# Nanobody mutations against ZapA

The binder covers a mostly helical surface of the cell division protein ZapA from a Bacteroidales bacterium, where hydrophobic side chains lie beside charged residues and a tyrosine-bearing loop. All structures and binding effects here are computed estimates, not measurements.

Target: MPAQTKHSITLKIGGKEYTLVATQESEHYMRVAAEKINAMLADYDSKYPDQTLADKLVFVALTNTISMLVAKKGLAQNTDEAAKLEKELKAYLNKIETNR

Starting nanobody: QVQLVESGGGLVQAGGSLRLSCAVSGRNFSNYAVGWFRQAPGKEREFVATISWILGNTLYADSVKGRFTISRDTAKNMVFLQMNSLKIEDTALYYCAVSPLGFFFRKPREADYDYWGQGTQVTVSS

Predicted starting complex, target first:
């Protein structure tokens, strides 16, 4: 496809609205992310009505960042396993090619 | 939607050990904590221990520190409570519970946990 078309969307996060630039591709992720952040904030709001939004957002950010780091570690491990299999296949194919 | 099944309770002599298990099923738990609470006869249900699902960070009630160890196996969706040096006052119905919170501002309370198991009885005899 040629360059993606940009447009404005409005996200509501923590009771505040944000007007952001999005593409067709990024809009879905941005809306789903806002929904997940708001769901986590609602859980904190119900249990800690006396805590600030800023402090609740710190715990939301910690949780999501940790989840991302754990997911990246898992992906790196799968990539290493695929690379090992590729090496084994190349070694096997080289044996076949050098066979008499 | 979340289901919790405790096991491993029983009768044990003071100074002995037991290991409780909690099978957790339902939705993805990467953003939750799993904890143990207990209720002795005639008393309110009290916090024992909790573990964050993704990091494995733990918190313990003062009364069990050094004696109890909470752990989890994320691959098997299991949480465990290893109870050592058991005392008569540890006699209670032990509940497994799930909180939507991965981090707590203060000592976990019963109200912080939304899903509960049926409980498993631990009885410590002299």
């Amino acid at each position: 496809m040629p360059a993606q078309t940009k447009h404005s969307i409005t996200l509501k996060i923590g009771g505040k609205e944000y007007t952001l630039v999005a593409t067709q591709e990024s809009e879905h992720y941005m809306r789903v992310a806002a929904e997940k952040i708001n769901a986590m904030l609602a859980d904190y709001d119900s249990k800690y009505p006396d805590q600030t939004l800023a402090d609740k957002l710190v715990f939301v950010a910690l949780t999501n960042t940790i989840s991302m780091l754990v997911a990246k570690k898992g992906l790196a491990q799968n990539t290493d396993e695929a690379a090992k299999l590729e090496k084994e296949l190349k070694a096997y194919l080289n044996k076949i090619e050098t066979n008499r | 939607q979340v289901q919790l099944v405790e096991s491993g309770g029983g009768l044990v002599q003071a100074g002995g050990s037991l290991r409780l298990s909690c099978a957790v099923s339902g939705r993805n738990f990467s953003n939750y904590a799993v904890g143990w609470f207990r209720q002795a006869p005639g008393k309110e249900r009290e916090f024992v221990a909790t573990i964050s699902w993704i990091l494995g960070n733990t918190l313990y009630a003062d009364s069990v520190k050094g004696r109890f160890t909470i752990s989890r196996d994320t691959a098997k969706n299991m949480v465990f409570l290893q109870m050592n040096s058991l005392k008569i006052e540890d006699t209670a119905l032990y509940y497994c519970a799930v909180s939507p919170l991965g981090f707590f501002f203060r000592k976990p309370r019963e109200a912080d946990y939304d899903y509960w198991g049926q409980g498993t009885q631990v009885t410590v005899s002299s």

Numbering runs sequentially along each chain, without an antibody scheme. Mutations are always in the binder. Each variant is built on and compared with the reference, the best design so far, initially the starting nanobody.

## 1. S30->Y, N31->S, R109->K

In CDR1, S30 has no steady contact, while N31 rests on target T63 and hydrogen-bonds to S67. In CDR3, R109 hydrogen-bonds to the target's K47 backbone. The predicted outcome is no real change in binding, and the reference stays. Y30 grazes target S67, and S31 and K109 lose their contacts. Binder R106 picks up a bond to that backbone, possibly compensating.

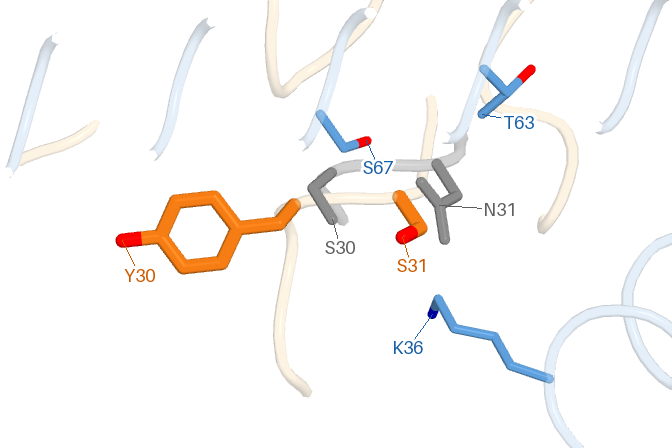
N31->S and S30->Y near target K36, T63 and S67, with old side chains gray, new ones orange and target residues blue. Dashes in these pictures mark polar contacts in a single prediction; the text follows the consensus of the predictions, so the two can differ.

## 2. L55->K, P100->R, D114->E

CDR2's L55 lies against target I66. In CDR3, P100 touches target D43 and K47, and D114 forms a salt bridge with K47. Modelled binding shows a large loss relative to the reference. The variant cannot be placed reliably. A charge beside hydrophobic I66 may be costly, but no mutation is isolated.

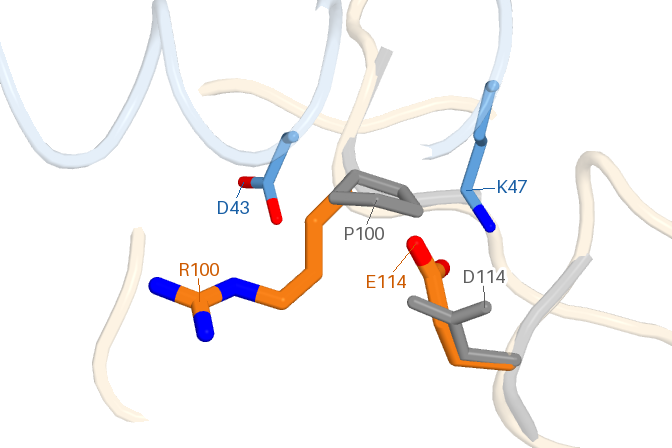
P100->R and D114->E laid onto the earlier pose, with target D43 and K47.

## 3. F105->E

F105 in CDR3 nestles among target Y44, Y48, Q51, D55, K56 and F59, and its backbone bonds to Y48. The binder is predicted to be far looser than the reference. No dependable pose emerges. Glutamate probably fails to fill this aromatic-lined site and brings negative charge near target D55.

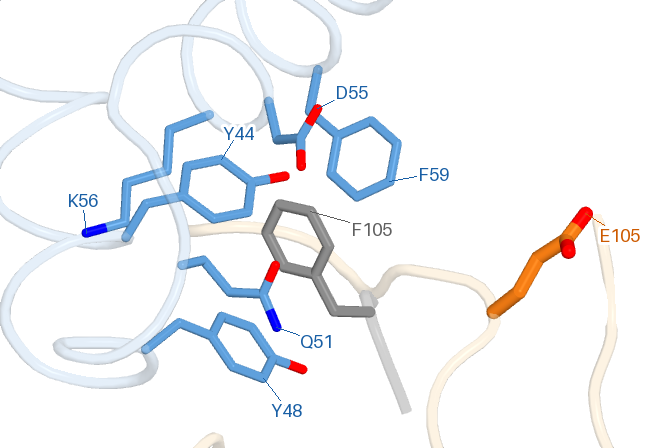
F105->E laid onto the earlier pose, with target Y44, Y48, Q51, D55, K56 and F59.

## 4. G102->Q

G102 in CDR3 only brushes target Y44. By prediction, this variant should bind more tightly, and it becomes the reference. Q102 lightly touches target T63. So small a contact hardly explains the gain; replacing flexible glycine may also steady the loop.

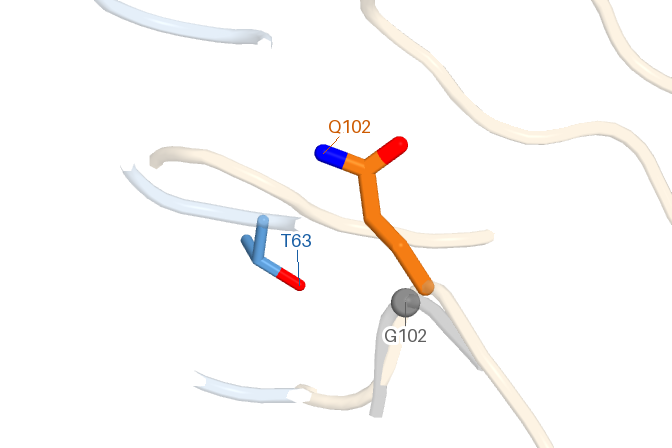
G102->Q beside target T63.

## 5. P100->K

P100 sits against target D43 and K47. Swapping in lysine is expected to leave an equally good binder, so the reference stays. K100 touches only D43, and binder A111 loses its backbone bond to target K47. Proline's rigid ring appears dispensable here.

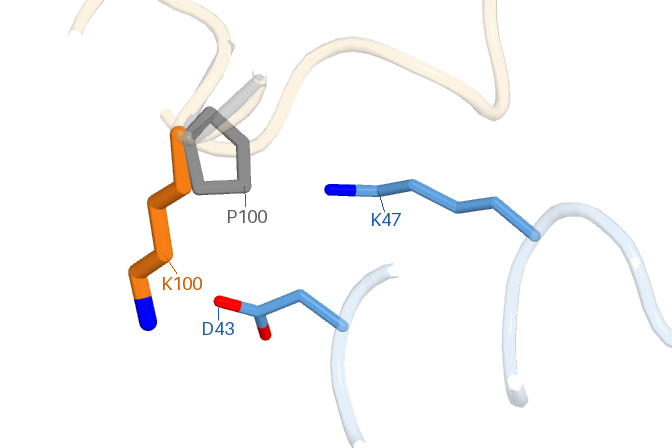
P100->K with target D43 and K47.

## 6. R109->L

R109 donates a hydrogen bond to the target's K47 backbone. The predicted outcome is a large loss of binding. L109 makes no steady contact, and binder F103 loses its bond to target Y44 and its contact with T63. Lysine also gave up the K47 bond in variant 1 without overall cost, so charge or polarity may matter more than that bond.

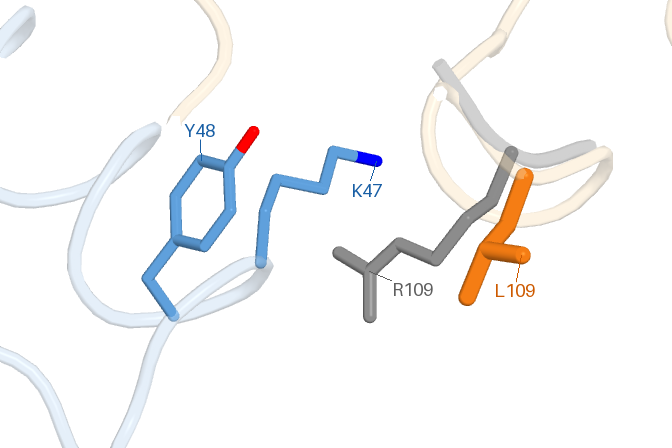
R109->L near target K47 and Y48.

## 7. L101->D

L101 in CDR3 fits against target D43, Y44, K47 and Y48. Computed binding falls far below that of the reference. The binder's position becomes uncertain. Aspartate likely sacrifices hydrophobic contact with the tyrosines while facing a like charge on target D43.

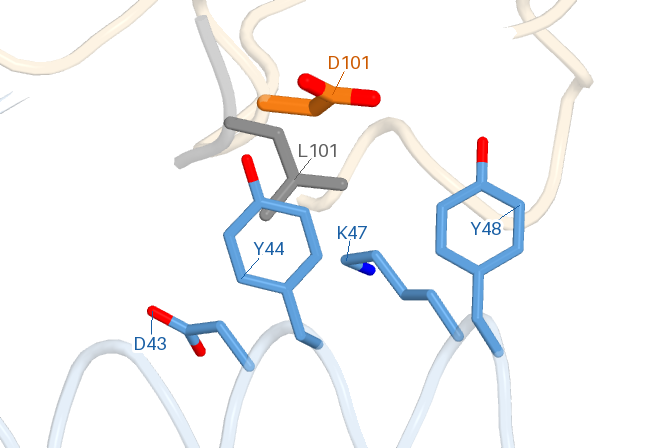
L101->D laid onto the earlier pose, with target D43, Y44, K47 and Y48.

## 8. L55->Y

L55 leans on target I66. The binder is predicted to be looser than the reference. Y55 keeps that contact, while binder R106 loses its salt bridge to target D50. The local contacts do not explain the loss, though a bulkier ring may shift the fit.

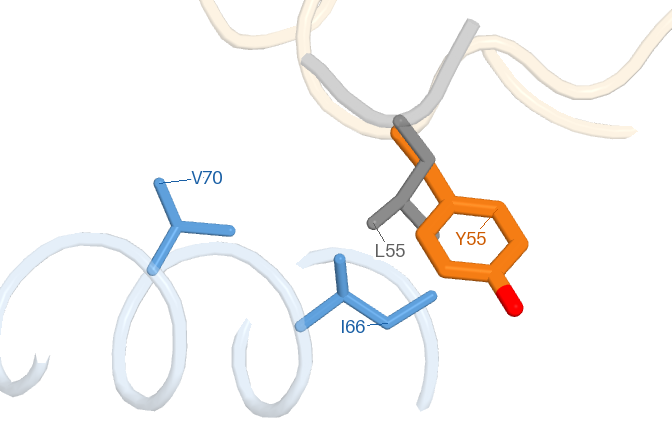
L55->Y with target I66 and V70.

## 9. I54->E

I54 in CDR2 covers target S67 and V70. The variant is expected to bind far less tightly than the reference. It has no trustworthy placement. Valine offers nothing to offset a carboxylate's loss of water, which probably makes glutamate a poor partner.

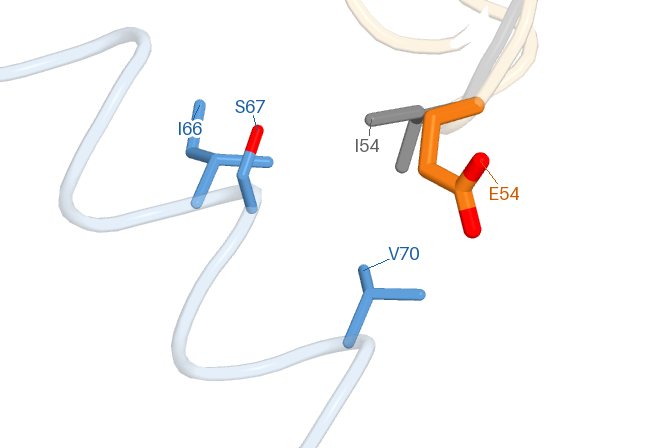
I54->E laid onto the earlier pose, with target I66, S67 and V70.

## 10. R106->S

R106 in CDR3 lies along target Y48 and forms a salt bridge with D50. Swapping in serine leaves predicted binding about equal, and the reference stays. S106 just reaches Y48, which gains contact with binder R109 and a hydrogen bond from binder D112. These neighbors may compensate, and the salt bridge seems optional.

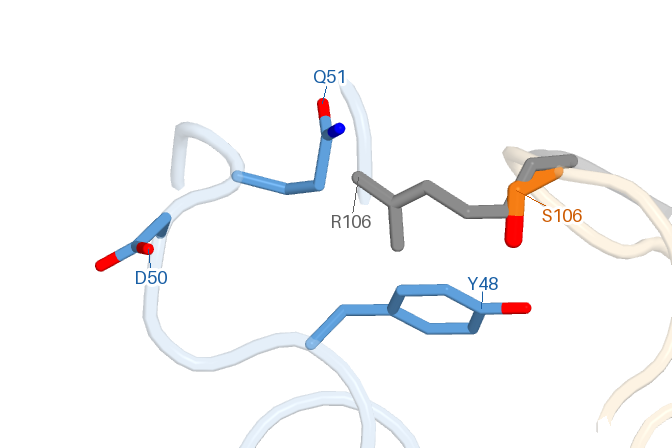
R106->S with target Y48, D50 and Q51.

## 11. D112->W

D112 in CDR3 skims target K47 and Y48. The predicted outcome is a large loss of binding. No reliable pose is found. Such light contacts explain little, but tryptophan may crowd the loop or remove a useful negative charge near K47.

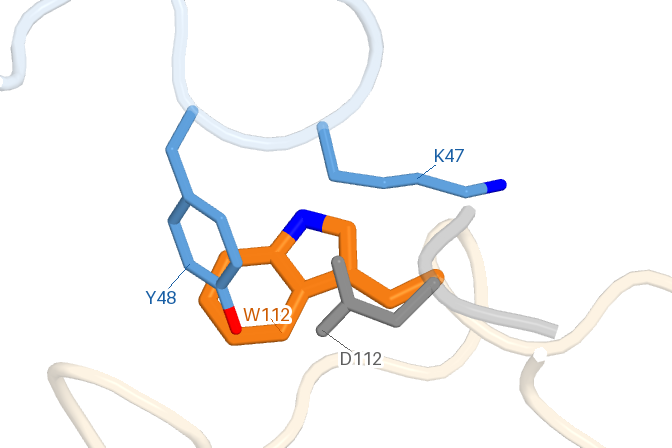
D112->W near target K47 and Y48.

## 12. N31->F, L101->V, R106->E

N31 meets target T63 and S67, L101 touches target D43, Y44, K47 and Y48, and R106 engages target Y48 and D50. Modelled binding drops far below the reference. The arrangement of the complex is unresolved. Valine's shorter reach, phenylalanine's bulk or glutamate facing D50 could each contribute.

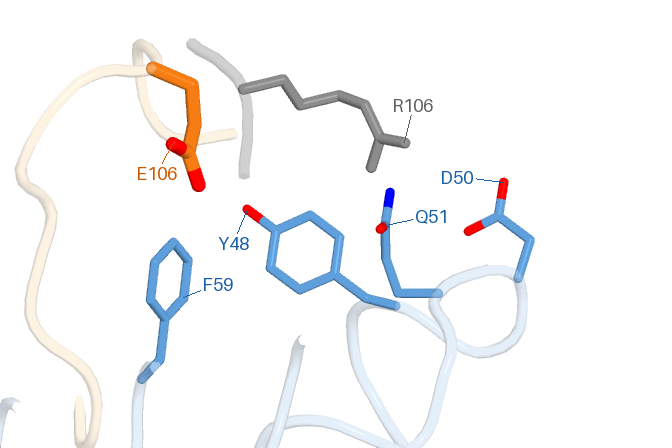
R106->E laid onto the earlier pose, with target Y48, D50, Q51 and F59.

## 13. L55->T, P100->L, F105->N

L55 contacts target I66, P100 touches target D43 and K47, and F105 fills the site between target Y44, Y48 and F59. The binder is predicted to be much looser than the reference. It finds no convincing pose. Losing the F105 ring would echo variant 3, although the other mutations may share the cost.

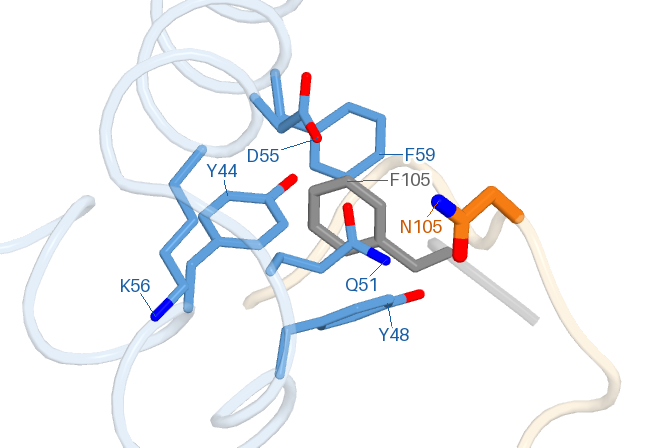
F105->N with target Y44, Y48, Q51, D55, K56 and F59.

## 14. S99->Y, P100->K, A111->G

In CDR3, S99 has no steady contact, P100 touches target D43 and K47, and A111 bonds to K47 through its backbone. By prediction, the variant should bind more tightly, and all three mutations join Q102 in the new reference.

Y99 lies against target K47 and hydrogen-bonds to Y48, K100 grazes D43, and G111 has no steady contact. Binder L101 trades target Y48 for M40. Tyrosine suits this spot, offering a ring for the lysine's hydrocarbon stem and a hydroxyl for bonding. P100->K alone was neutral, but the contributions of Y99 and G111 cannot be separated.

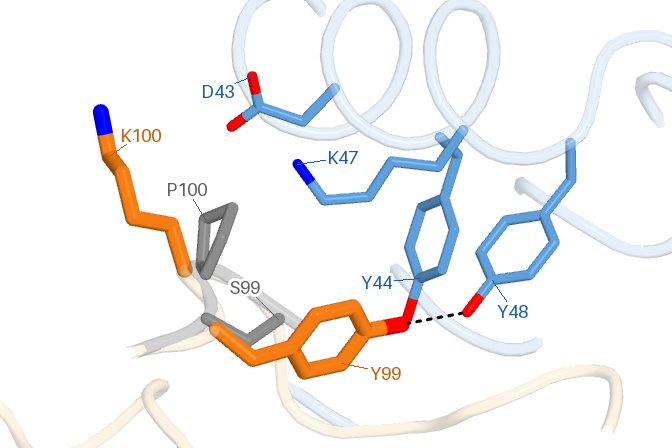
P100->K and S99->Y with target D43, Y44, K47 and Y48.

## 15. Y99->L, K100->T, F105->W

Y99 engages target K47 and Y48, K100 brushes target D43, and F105 occupies its aromatic site. Swapping in these mutations is predicted to leave a much weaker binder. L99 keeps K47 but loses the Y48 bond, T100 bonds to D43, and W105 retains its neighbors and bonds to target Q51. Binder L101 slips off target M40 and K47, and Q102 off T63, suggesting that the new hydrogen bonds cannot repay disturbed packing.

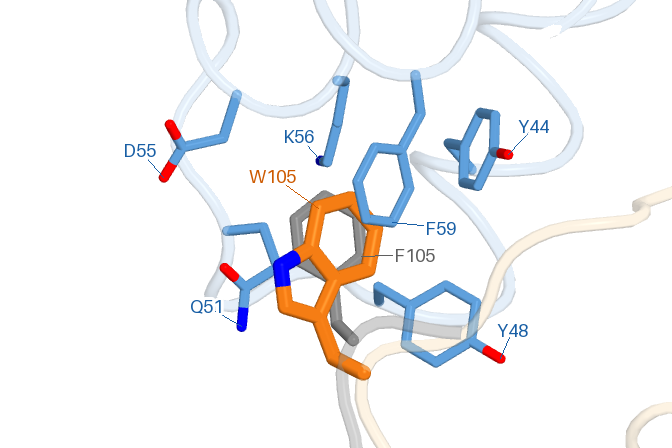
F105->W with target Y44, Y48, Q51, D55, K56 and F59.

## 16. I54->V, L101->M, Q102->I

I54 touches target V70, L101 spans target M40, D43, Y44 and K47, and Q102 rests on target T63. The predicted outcome is a large loss of binding. The pose is too uncertain to read. All the replacements are hydrophobic, so shape may matter, but the responsible mutation is unknown.

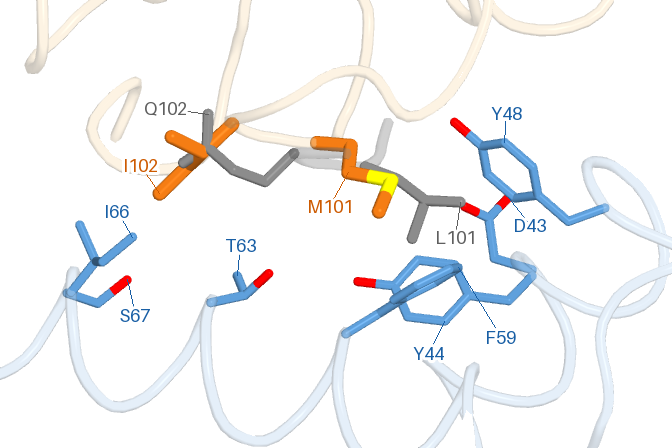
L101->M and Q102->I with target D43, Y44, Y48, F59, T63, I66 and S67.

## 17. D114->R

D114 forms a salt bridge with target K47. Computed binding shows a loss relative to the reference. R114 makes no steady contact, and binder F103 loses its backbone bond to target Y44. Reversing the charge probably removes a useful attraction to K47.

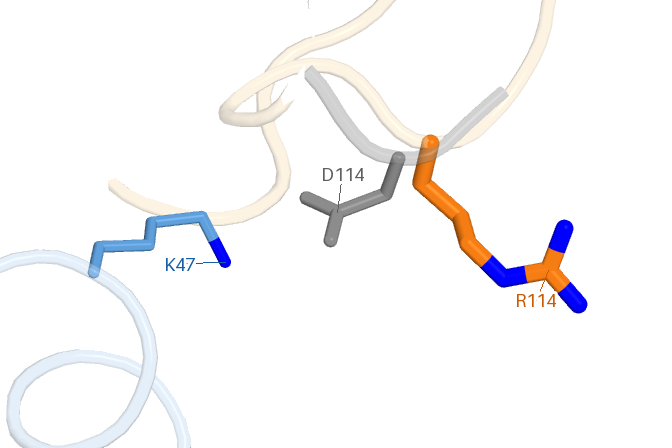
D114->R near target K47.

## What the target favors

The best design is variant 14, carrying S99->Y, P100->K, G102->Q and A111->G. Its predicted binding is far better than that of the start, with moderate confidence in the interface.

Final nanobody: QVQLVESGGGLVQAGGSLRLSCAVSGRNFSNYAVGWFRQAPGKEREFVATISWILGNTLYADSVKGRFTISRDTAKNMVFLQMNSLKIEDTALYYCAVYKLQFFFRKPREGDYDYWGQGTQVTVSS

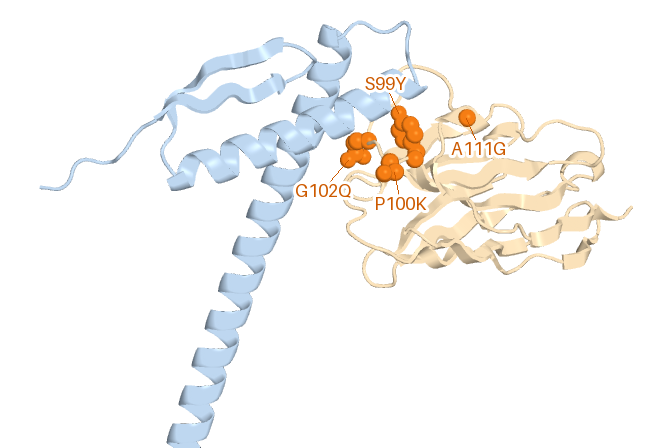
The final complex, with the target pale blue, the binder pale orange and side chains that differ from the start as orange spheres.

The predictions favor a hydrophobic CDR3 core: L101 against target M40 and Y44, F105 among target Y44, Y48 and F59, and F103, never mutated, over target F59, L62 and I66. In CDR2, they favor aliphatic I54 and L55 against target V70 and I66. Around this core, they favor glutamine over glycine at binder position 102, an acidic residue at 114 for target K47, and probably tyrosine at 99 for target K47 and Y48. Binder positions 100 and 106 tolerate lysine and serine, respectively.

The changes to avoid, by these predictions, are acidic residues at binder positions 54, 101 and 105, bulky aromatics at 55 and 112, leucine at 109 and charge reversal at 114.